Target: bacterial acyl carrier protein, with the sequence MQRNEIIDGVKQCLLECVRTEADKITLKSKIIDDLGADSLDLLDIIFTLERKFKIKIKQGEIIKMAQEGIPAEDFQQNDRLMPKGVERLKEVLSEVDVDEIKEGMSTAKIPYLFNVETFVKIVERNLAKKS

Starting nanobody, numbered sequentially along the chain rather than by an antibody scheme: QVQLQESGGGLVQAGGSLRLSCAASAAIFRSYDTGWYRQAPGKERAAAAAANLSGNTVAADSVKGRFTISRDNAKNTVYLQMNSLKPEDTAVYYCAAGNIVLLEPSYWGQGTQVTVSS

Folding the sequences together gives this model.
Amino acid sequence: MQRNEIIDGVKQCLLECVRTEADKITLKSKIIDDLGADSLDLLDIIFTLERKFKIKIKQGEIIKMAQEGIPAEDFQQNDRLMPKGVERLKEVLSEVDVDEIKEGMSTAKIPYLFNVETFVKIVERNLAKKS
Amino acid sequence: QVQLQESGGGLVQAGGSLRLSCAASAAIFRSYDTGWYRQAPGKERAAAAAANLSGNTVAADSVKGRFTISRDNAKNTVYLQMNSLKPEDTAVYYCAAGNIVLLEPSYWGQGTQVTVSS
């Protein structure tokens, strides 16, 4: 499946799940802060993507990828990102501006980093696992 | 200190119904969205349903129309009403809570077993 087809499918899912308009949906648009999604909209988006692309999207996939191969205490301590955690999260969220991912940032704020391209990449990774 | 505690699991025949309860501490219940996850034998734990603080809900396609999540604010309790149960619904069911409960739950219960016989 071509990337443009995935982008269009993600945009369609966002329009179904979030009260937003097509002209606000760009690859850089933040799902929560720019498009107005709440916490349940994020799950609805996940379920809708799973249905549309016939994939399974795992809980905490981004955090698991960022923690892979390092001790948990090097990722975060007291719900705050440690320097190695910042480095790993920048690698996993390469679609997010590096200045937005800072040492000491609350891990509870990680989903606020997610943009439209973040979900495009989630779909791409999970389609690749399927094949 | 127990912050989320599930109850109501058990053995039920296919086509039957079961209601799970999750007692939450007042602090968690007032502060966080809540959800139900399940883990079938040999499978990874997956979200089944969730409710936000306003009472809006969402459910996975595999359970939509059969499972209903609800919140009782007076009792700080989250329910999962499970109808038309199938053997593939056999799993350990976990109550969860968090700001983004559906991607990054911060709190987990101990789990309650649901077994659906054919």

All structures and binding outcomes here are computed predictions, not laboratory measurements.

## Candidate 1: position 100

What happens with Ile100→Arg in the binder's CDR3 loop?

Result: Predicted binding is reduced. Ile100 rests against the target's Ser39, Leu42 and Pro111, whereas the arginine version cannot be placed on the target with confidence. A long, charged side chain may suit this largely nonpolar spot poorly. The starting design remains the best so far.

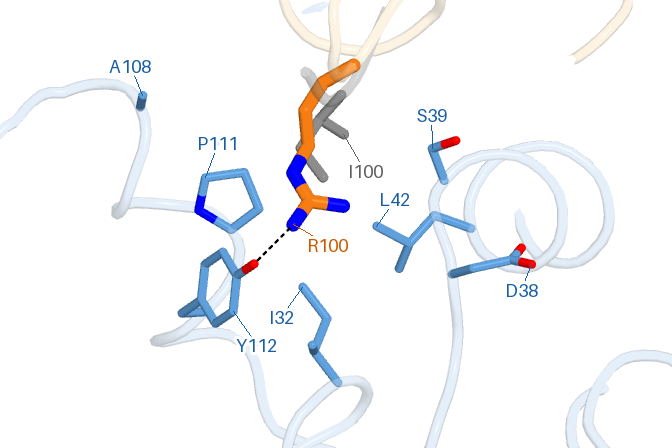
Ile100→Arg near target Ser39, Leu42 and Pro111, with the old side chain in gray, the new one in orange and target residues in blue. In every panel, a dashed line is a polar contact in that particular model; the text goes by what most predictions agree on, which may be fewer bonds.

## Candidate 2: position 56

How does the binder fare with Asn56→Arg in CDR2?

Result: This candidate is a better predicted binder. Asn56 only grazes target Leu40, while arginine packs against it and forms salt bridges with target Asp38 and Asp41. Pairing a positive charge with these two acids probably explains the gain, which comes even though binder Trp108 loses contact with target Gln59. Arg56 is carried forward.

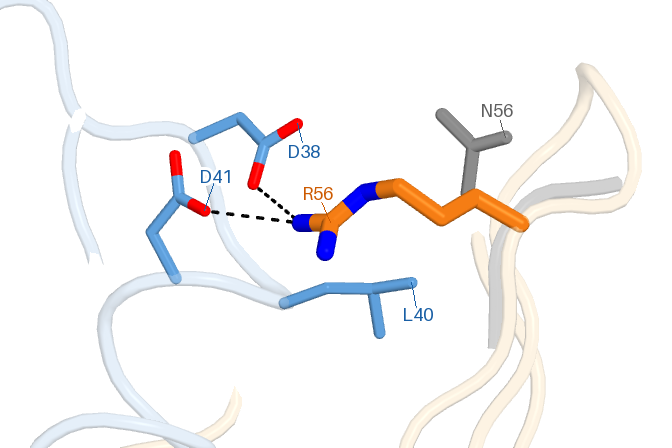
Asn56→Arg with target Asp38, Leu40 and Asp41.

## Candidate 3: position 100

With Arg56 in place, what does Ile100→Tyr do in CDR3?

Result: Predicted binding is essentially unchanged. In the best design so far, Ile100 touches only target Pro111, and tyrosine makes no consistent contact with the target. That single contact therefore seems to contribute little in this pose. Ile100 stays.

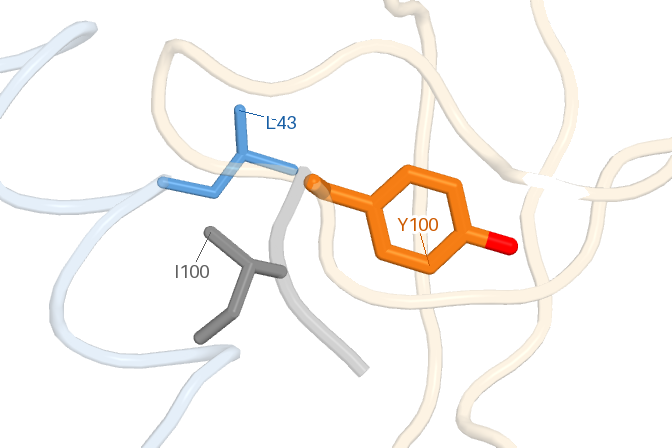
Ile100→Tyr with target Leu43, the old binder superimposed on the new pose.

## Candidate 4: position 101

What is the effect of Val101→Asn, one residue further along CDR3?

Result: The substitution improves predicted binding. Val101 lies against target Leu43. Asparagine instead packs against target Leu42, and its backbone forms a hydrogen bond to target Gln59. Because that bond comes from the main chain, the benefit may lie in how asparagine shapes the loop. Asn101 joins Arg56 in the best design so far.

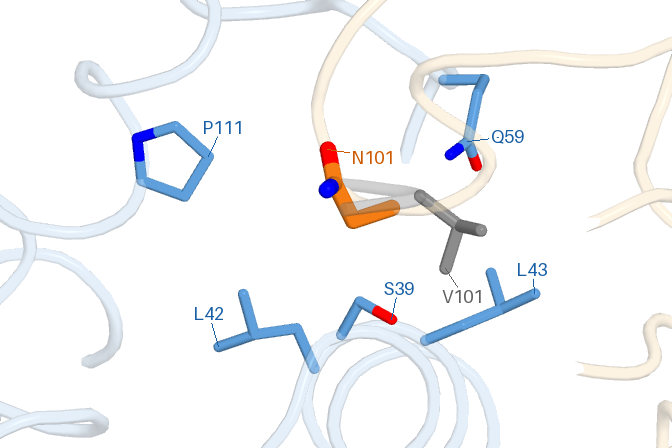
Val101→Asn with target Leu42, Leu43 and Gln59.

## Candidate 5: position 33

How does Asp33→Trp in CDR1 affect the design?

Result: Predicted binding is greatly reduced. Asp33 forms a hydrogen bond with target Ser39, but tryptophan merely brushes Ser39 and Leu40. Elsewhere, binder Tyr37 gains a hydrogen bond to target Gln59 and binder Val58 reaches target Phe47, without making up the loss. The bulky ring probably fits poorly where a small polar group sat, and Asp33 is retained.

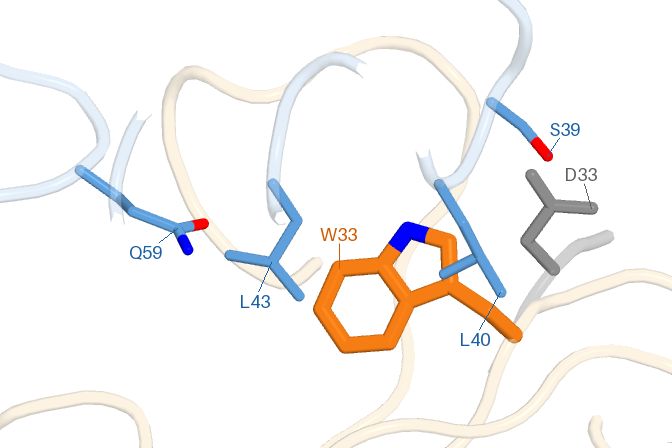
Asp33→Trp with target Ser39, Leu40, Leu43 and Gln59.

## Candidate 6: position 103

What follows from Leu103→Thr in CDR3?

Result: The candidate is a poorer predicted binder. Leu103 sits against a hydrophobic group of target residues: Ile63, Ile110 and Pro111. Threonine keeps Ile63 and Pro111 but no longer reaches Ile110. Being shorter and more polar, it likely covers this surface less well. Leu103 is kept.

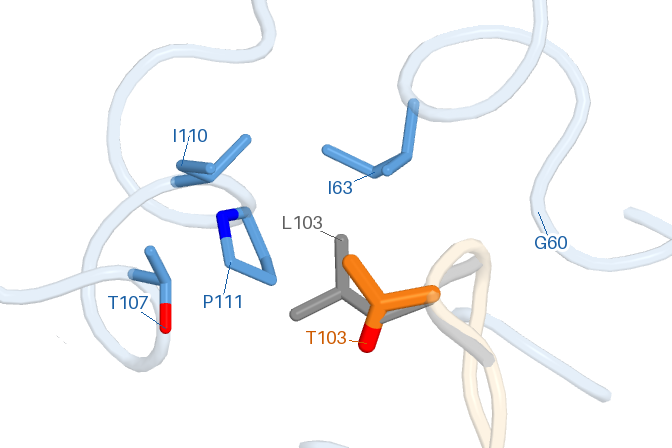
Leu103→Thr with target Ile63, Ile110 and Pro111.

## Candidate 7: position 101

What does Asn101→Ser do in CDR3?

Result: Predicted binding is reduced. Serine touches target Pro111, giving up asparagine's contact with Leu42 and its backbone hydrogen bond to Gln59, and the pose shifts. Binder Leu102 loses its packing against target Ile46 and Phe114 and its main-chain hydrogen bond with Gly60.

Binder Leu103 picks up target Ile46, and binder Glu104 meets target Gly60 and Ile63, but these new contacts apparently do not compensate. Asn101 stays, and may be helping to position its neighbors.

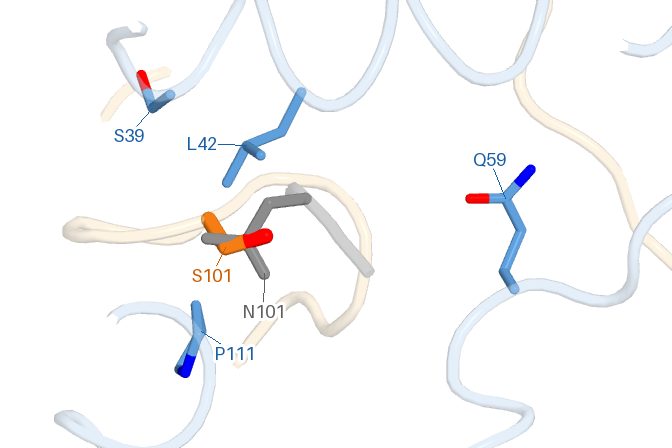
Asn101→Ser with target Leu42, Gln59 and Pro111.

## Candidate 8: position 50

How does the design respond to Ala50→Asp in CDR2?

Result: This is a much poorer predicted binder. Ala50 makes only glancing contact with target Leu40 and Leu43, and with aspartate there is no reliable model of the complex. A likely reason is the cost of burying a charge beside two leucines, so even a lightly contacting position can be restrictive. The design keeps Ala50.

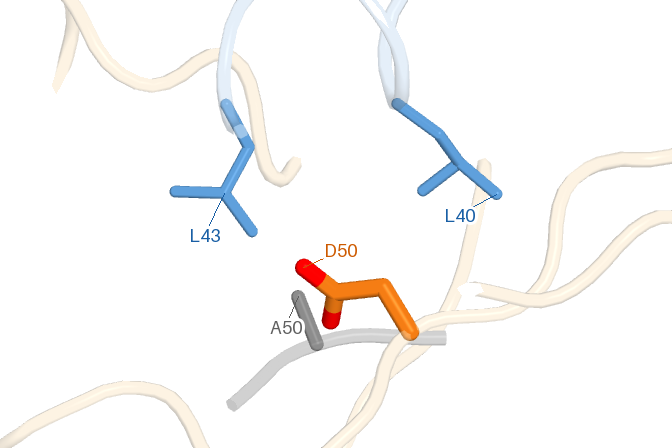
Ala50→Asp with target Leu40 and Leu43.

## Candidate 9: position 103

What happens with Leu103→Asp in CDR3?

Result: Predicted binding is reduced. The leucine's contacts with target Ile63, Ile110 and Pro111 all disappear, and aspartate offers only a hydrogen bond from its backbone to target Gln59. Together with the threonine candidate, this suggests that the site favors a sizable nonpolar side chain. Leu103 remains.

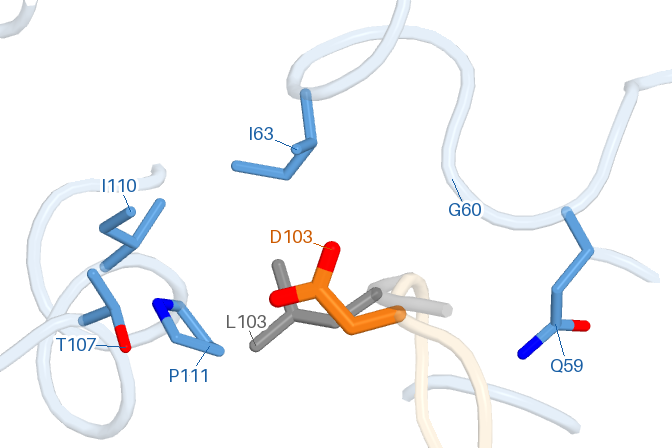
Leu103→Asp with target Gln59, Ile63, Ile110 and Pro111.

## Candidate 10: position 52

What comes of Asn52→Tyr in CDR2?

Result: Predicted binding is sharply reduced. Asn52 packs against target Leu40, while the tyrosine version has no dependable binding pose. There may be too little room for an aromatic ring, though without a trustworthy structure the cause is uncertain. Asn52 is retained.

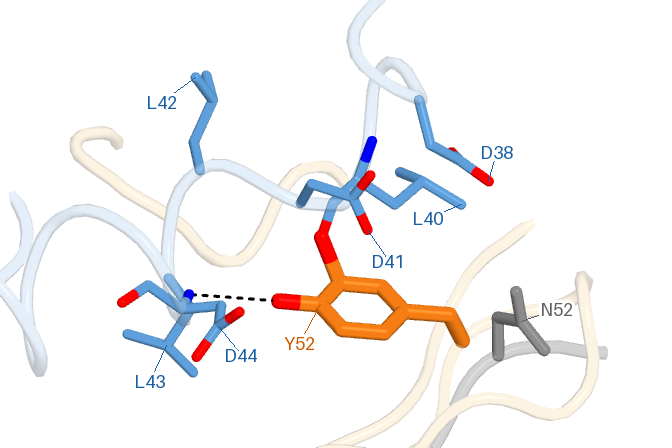
Asn52→Tyr with target Asp38, Leu40, Asp41 and their neighbors.

## Candidate 11: position 52

How does Asn52→Leu fare at the same CDR2 site?

Result: It gives a far poorer predicted binder. Leucine might seem a natural partner for target Leu40, which Asn52 touches, yet the binder again cannot be docked confidently. Since leucine is much closer to asparagine in size, bulk alone is unlikely to explain both results. The polar amide may matter, perhaps by supporting the shape of CDR2, and Asn52 stays.

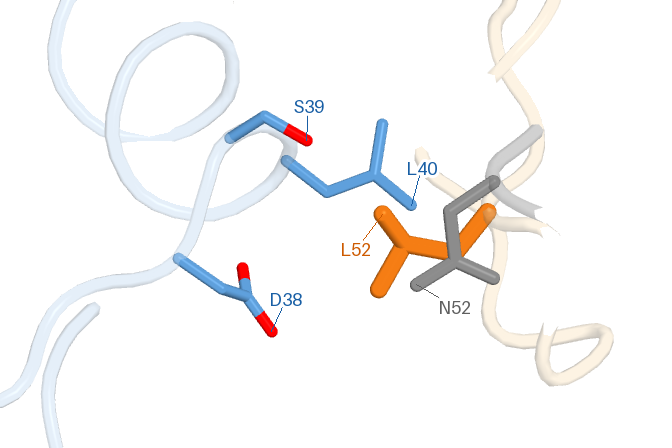
Asn52→Leu with target Asp38, Ser39 and Leu40.

## Candidate 12: position 58

What does Val58→Ile, which adds one carbon in CDR2, do to the design?

Result: Predicted binding is reduced. Val58 packs against target Leu40, Leu43 and Asp44, and isoleucine keeps all three while adding Phe47. The contacts do not explain the loss, though they do show that touching more of the target need not help. Val58 is kept.

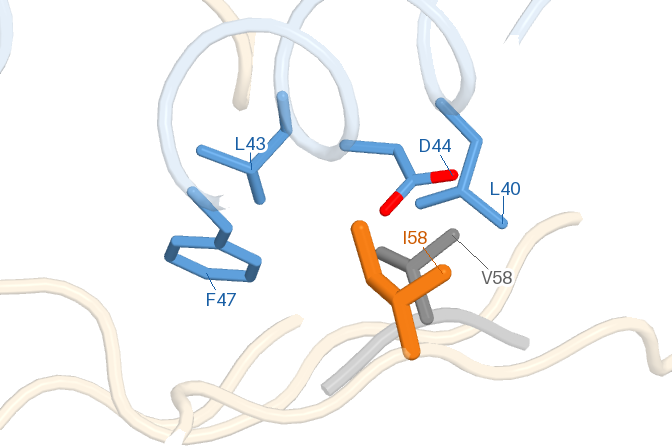
Val58→Ile with target Leu40, Leu43, Asp44 and Phe47.

## Candidate 13: position 101

What is the effect of Asn101→His in CDR3?

Result: The histidine version is a poorer predicted binder. It leaves asparagine's partners, target Leu42 and Gln59, to form a hydrogen bond with the backbone of Thr107 and pack against Ala108 and Pro111. The pose shifts, and binder Leu103 gains target Leu43 and Ile46.

As with serine, binder Leu102 loses target Ile46, Phe114 and the main-chain bond to Gly60. Both a smaller and a larger residue thus seem to disturb a loop arrangement that asparagine supports. Asn101 remains.

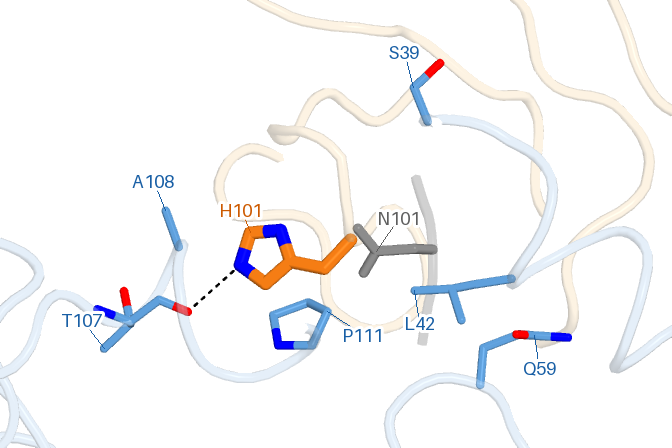
Asn101→His with target Leu42, Gln59, Thr107, Ala108 and Pro111.

## Candidate 14: position 102

How does Leu102→Ser in CDR3 turn out?

Result: The substitution reduces predicted binding. Leu102 nestles against target Ile46, Phe114 and Phe119 and shares a main-chain hydrogen bond with Gly60, whereas serine only skims Gly60. Binder Ala47 also loses target Leu43, and binder Leu103 loses target Pro111. The leucine appears to be a hydrophobic anchor in this pose, and it is retained.

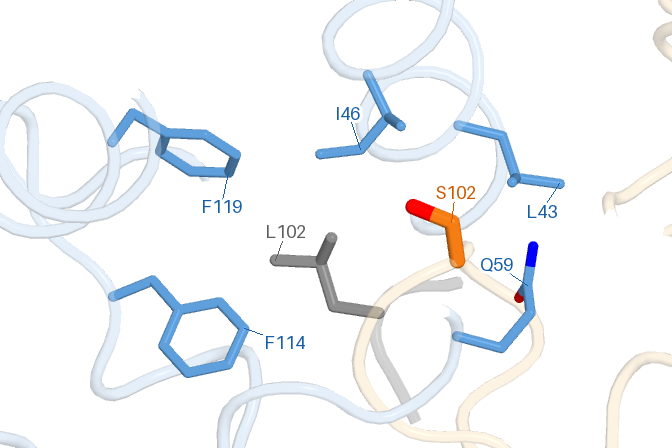
Leu102→Ser with target Ile46, Phe114 and Phe119.

## Candidate 15: position 99

What follows from Asn99→Gly near the start of CDR3?

Result: Predicted binding is greatly improved. Asn99 has no lasting contact with the target and glycine only grazes target Ser39, but the pose shifts. Binder Ile100 now packs against target Ile32 and Asp38, and binder Glu44, in the framework, gains a salt bridge with target Lys64. Meanwhile, binder Asn101 loses target Leu42, and binder Leu102 loses target Ile46 and its main-chain bond with Gly60.

Glycine has no side chain and allows backbone angles that other residues disfavor, so it may let CDR3 settle into a better fit. Gly99 is carried forward with Arg56 and Asn101.

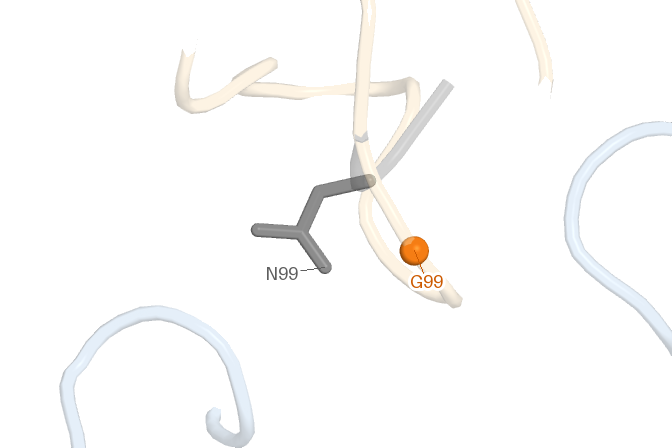
Asn99→Gly, with the old binder superimposed on the new pose and no target residue near enough to be drawn.

## Candidate 16: position 56

With Gly99 in place, what does Arg56→Trp do in CDR2?

Result: The candidate is a much poorer predicted binder. Arginine's salt bridges with target Asp38 and Asp41 vanish, and its packing against Leu40 dwindles to a light touch. Binder Val58 gains target Phe47, but that does not offset the loss. Like the earlier comparison with asparagine, this points to positive charge, rather than size alone, as the useful feature. Arg56 stays.

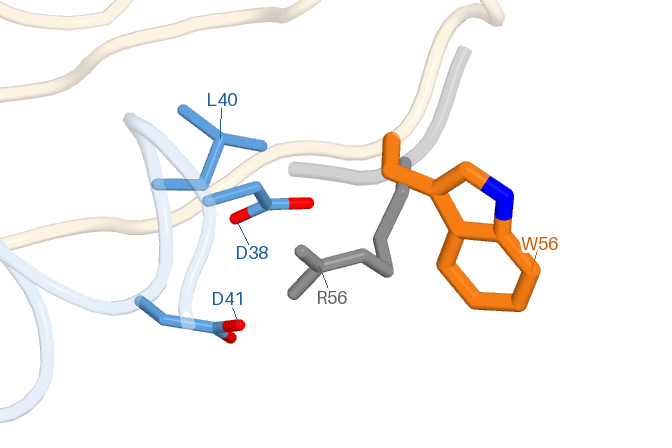
Arg56→Trp with target Asp38, Leu40 and Asp41.

## Candidate 17: position 33

How does the design fare with Asp33→Asn in CDR1?

Result: Predicted binding is reduced. Both residues form a hydrogen bond with target Ser39, so the contacts alone do not account for the difference. A charged carboxylate may accept that bond more strongly than a neutral amide, which would also fit the larger loss with tryptophan, where the bond disappears. Asp33 is kept.

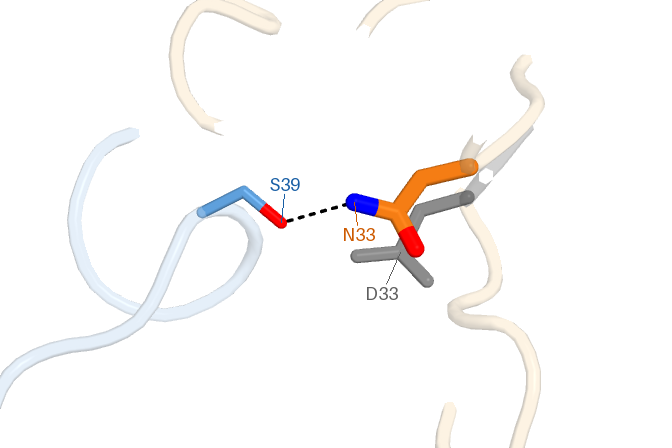
Asp33→Asn with target Ser39.

## The best design and what the target favors

The best design overall is candidate 15, which combines Asn56→Arg, Asn99→Gly and Val101→Asn. It is a far better predicted binder than the starting nanobody, and its interface is modelled with confidence.

Final sequence: QVQLQESGGGLVQAGGSLRLSCAASAAIFRSYDTGWYRQAPGKERAAAAAANLSGRTVAADSVKGRFTISRDNAKNTVYLQMNSLKPEDTAVYYCAAGGINLLEPSYWGQGTQVTVSS

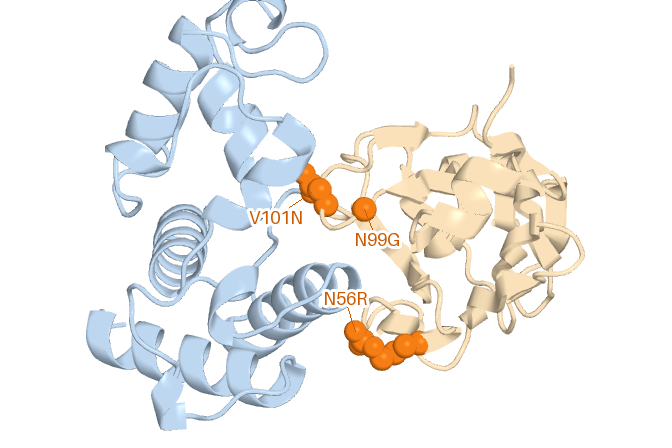
The whole final complex, with the target in pale blue, the binder in pale orange and the side chains that differ from the start as orange spheres.

The predictions favor a binder that covers the target's hydrophobic helical surface at Leu40, Leu42, Leu43 and Phe47 and meets the nearby polar residues with matching partners. On the binder, the best-supported polar choices are arginine at 56, facing target Asp38 and Asp41, and aspartate at 33, bonded to target Ser39. Around target Leu40 and Leu43, compact CDR2 residues are preferred: alanine at 50, asparagine at 52 and valine at 58.

In CDR3, the predictions favor glycine at 99, asparagine at 101 and leucines at 102 and 103. In the final pose, binder Leu102 lies against target Ser39 and Leu43, and Leu103 against Leu42 and Leu43. Binder Ile100 meets target Ile32, Asp38 and Tyr112, Asn101 touches target Pro111, and Glu104 bonds to the backbone of target Gly60. Positions 100 to 103 were varied only before Gly99 changed the pose, so their preferences are less certain in this arrangement.

The framework also contributes, although no candidate varies it. Binder Glu44 forms salt bridges with target Lys58 and Lys64, binder Asp61 pairs with target Arg51, and binder Ala47 and Ala60 rest on target Phe47.

The predictions argue against aromatic bulk at binder positions 33, 52 and 56, leucine at 52, isoleucine at 58, aspartate at 50 and arginine at 100. They also disfavor removing the charge at 33 or 56, serine or histidine at 101, and short polar residues in place of the leucines at 102 and 103.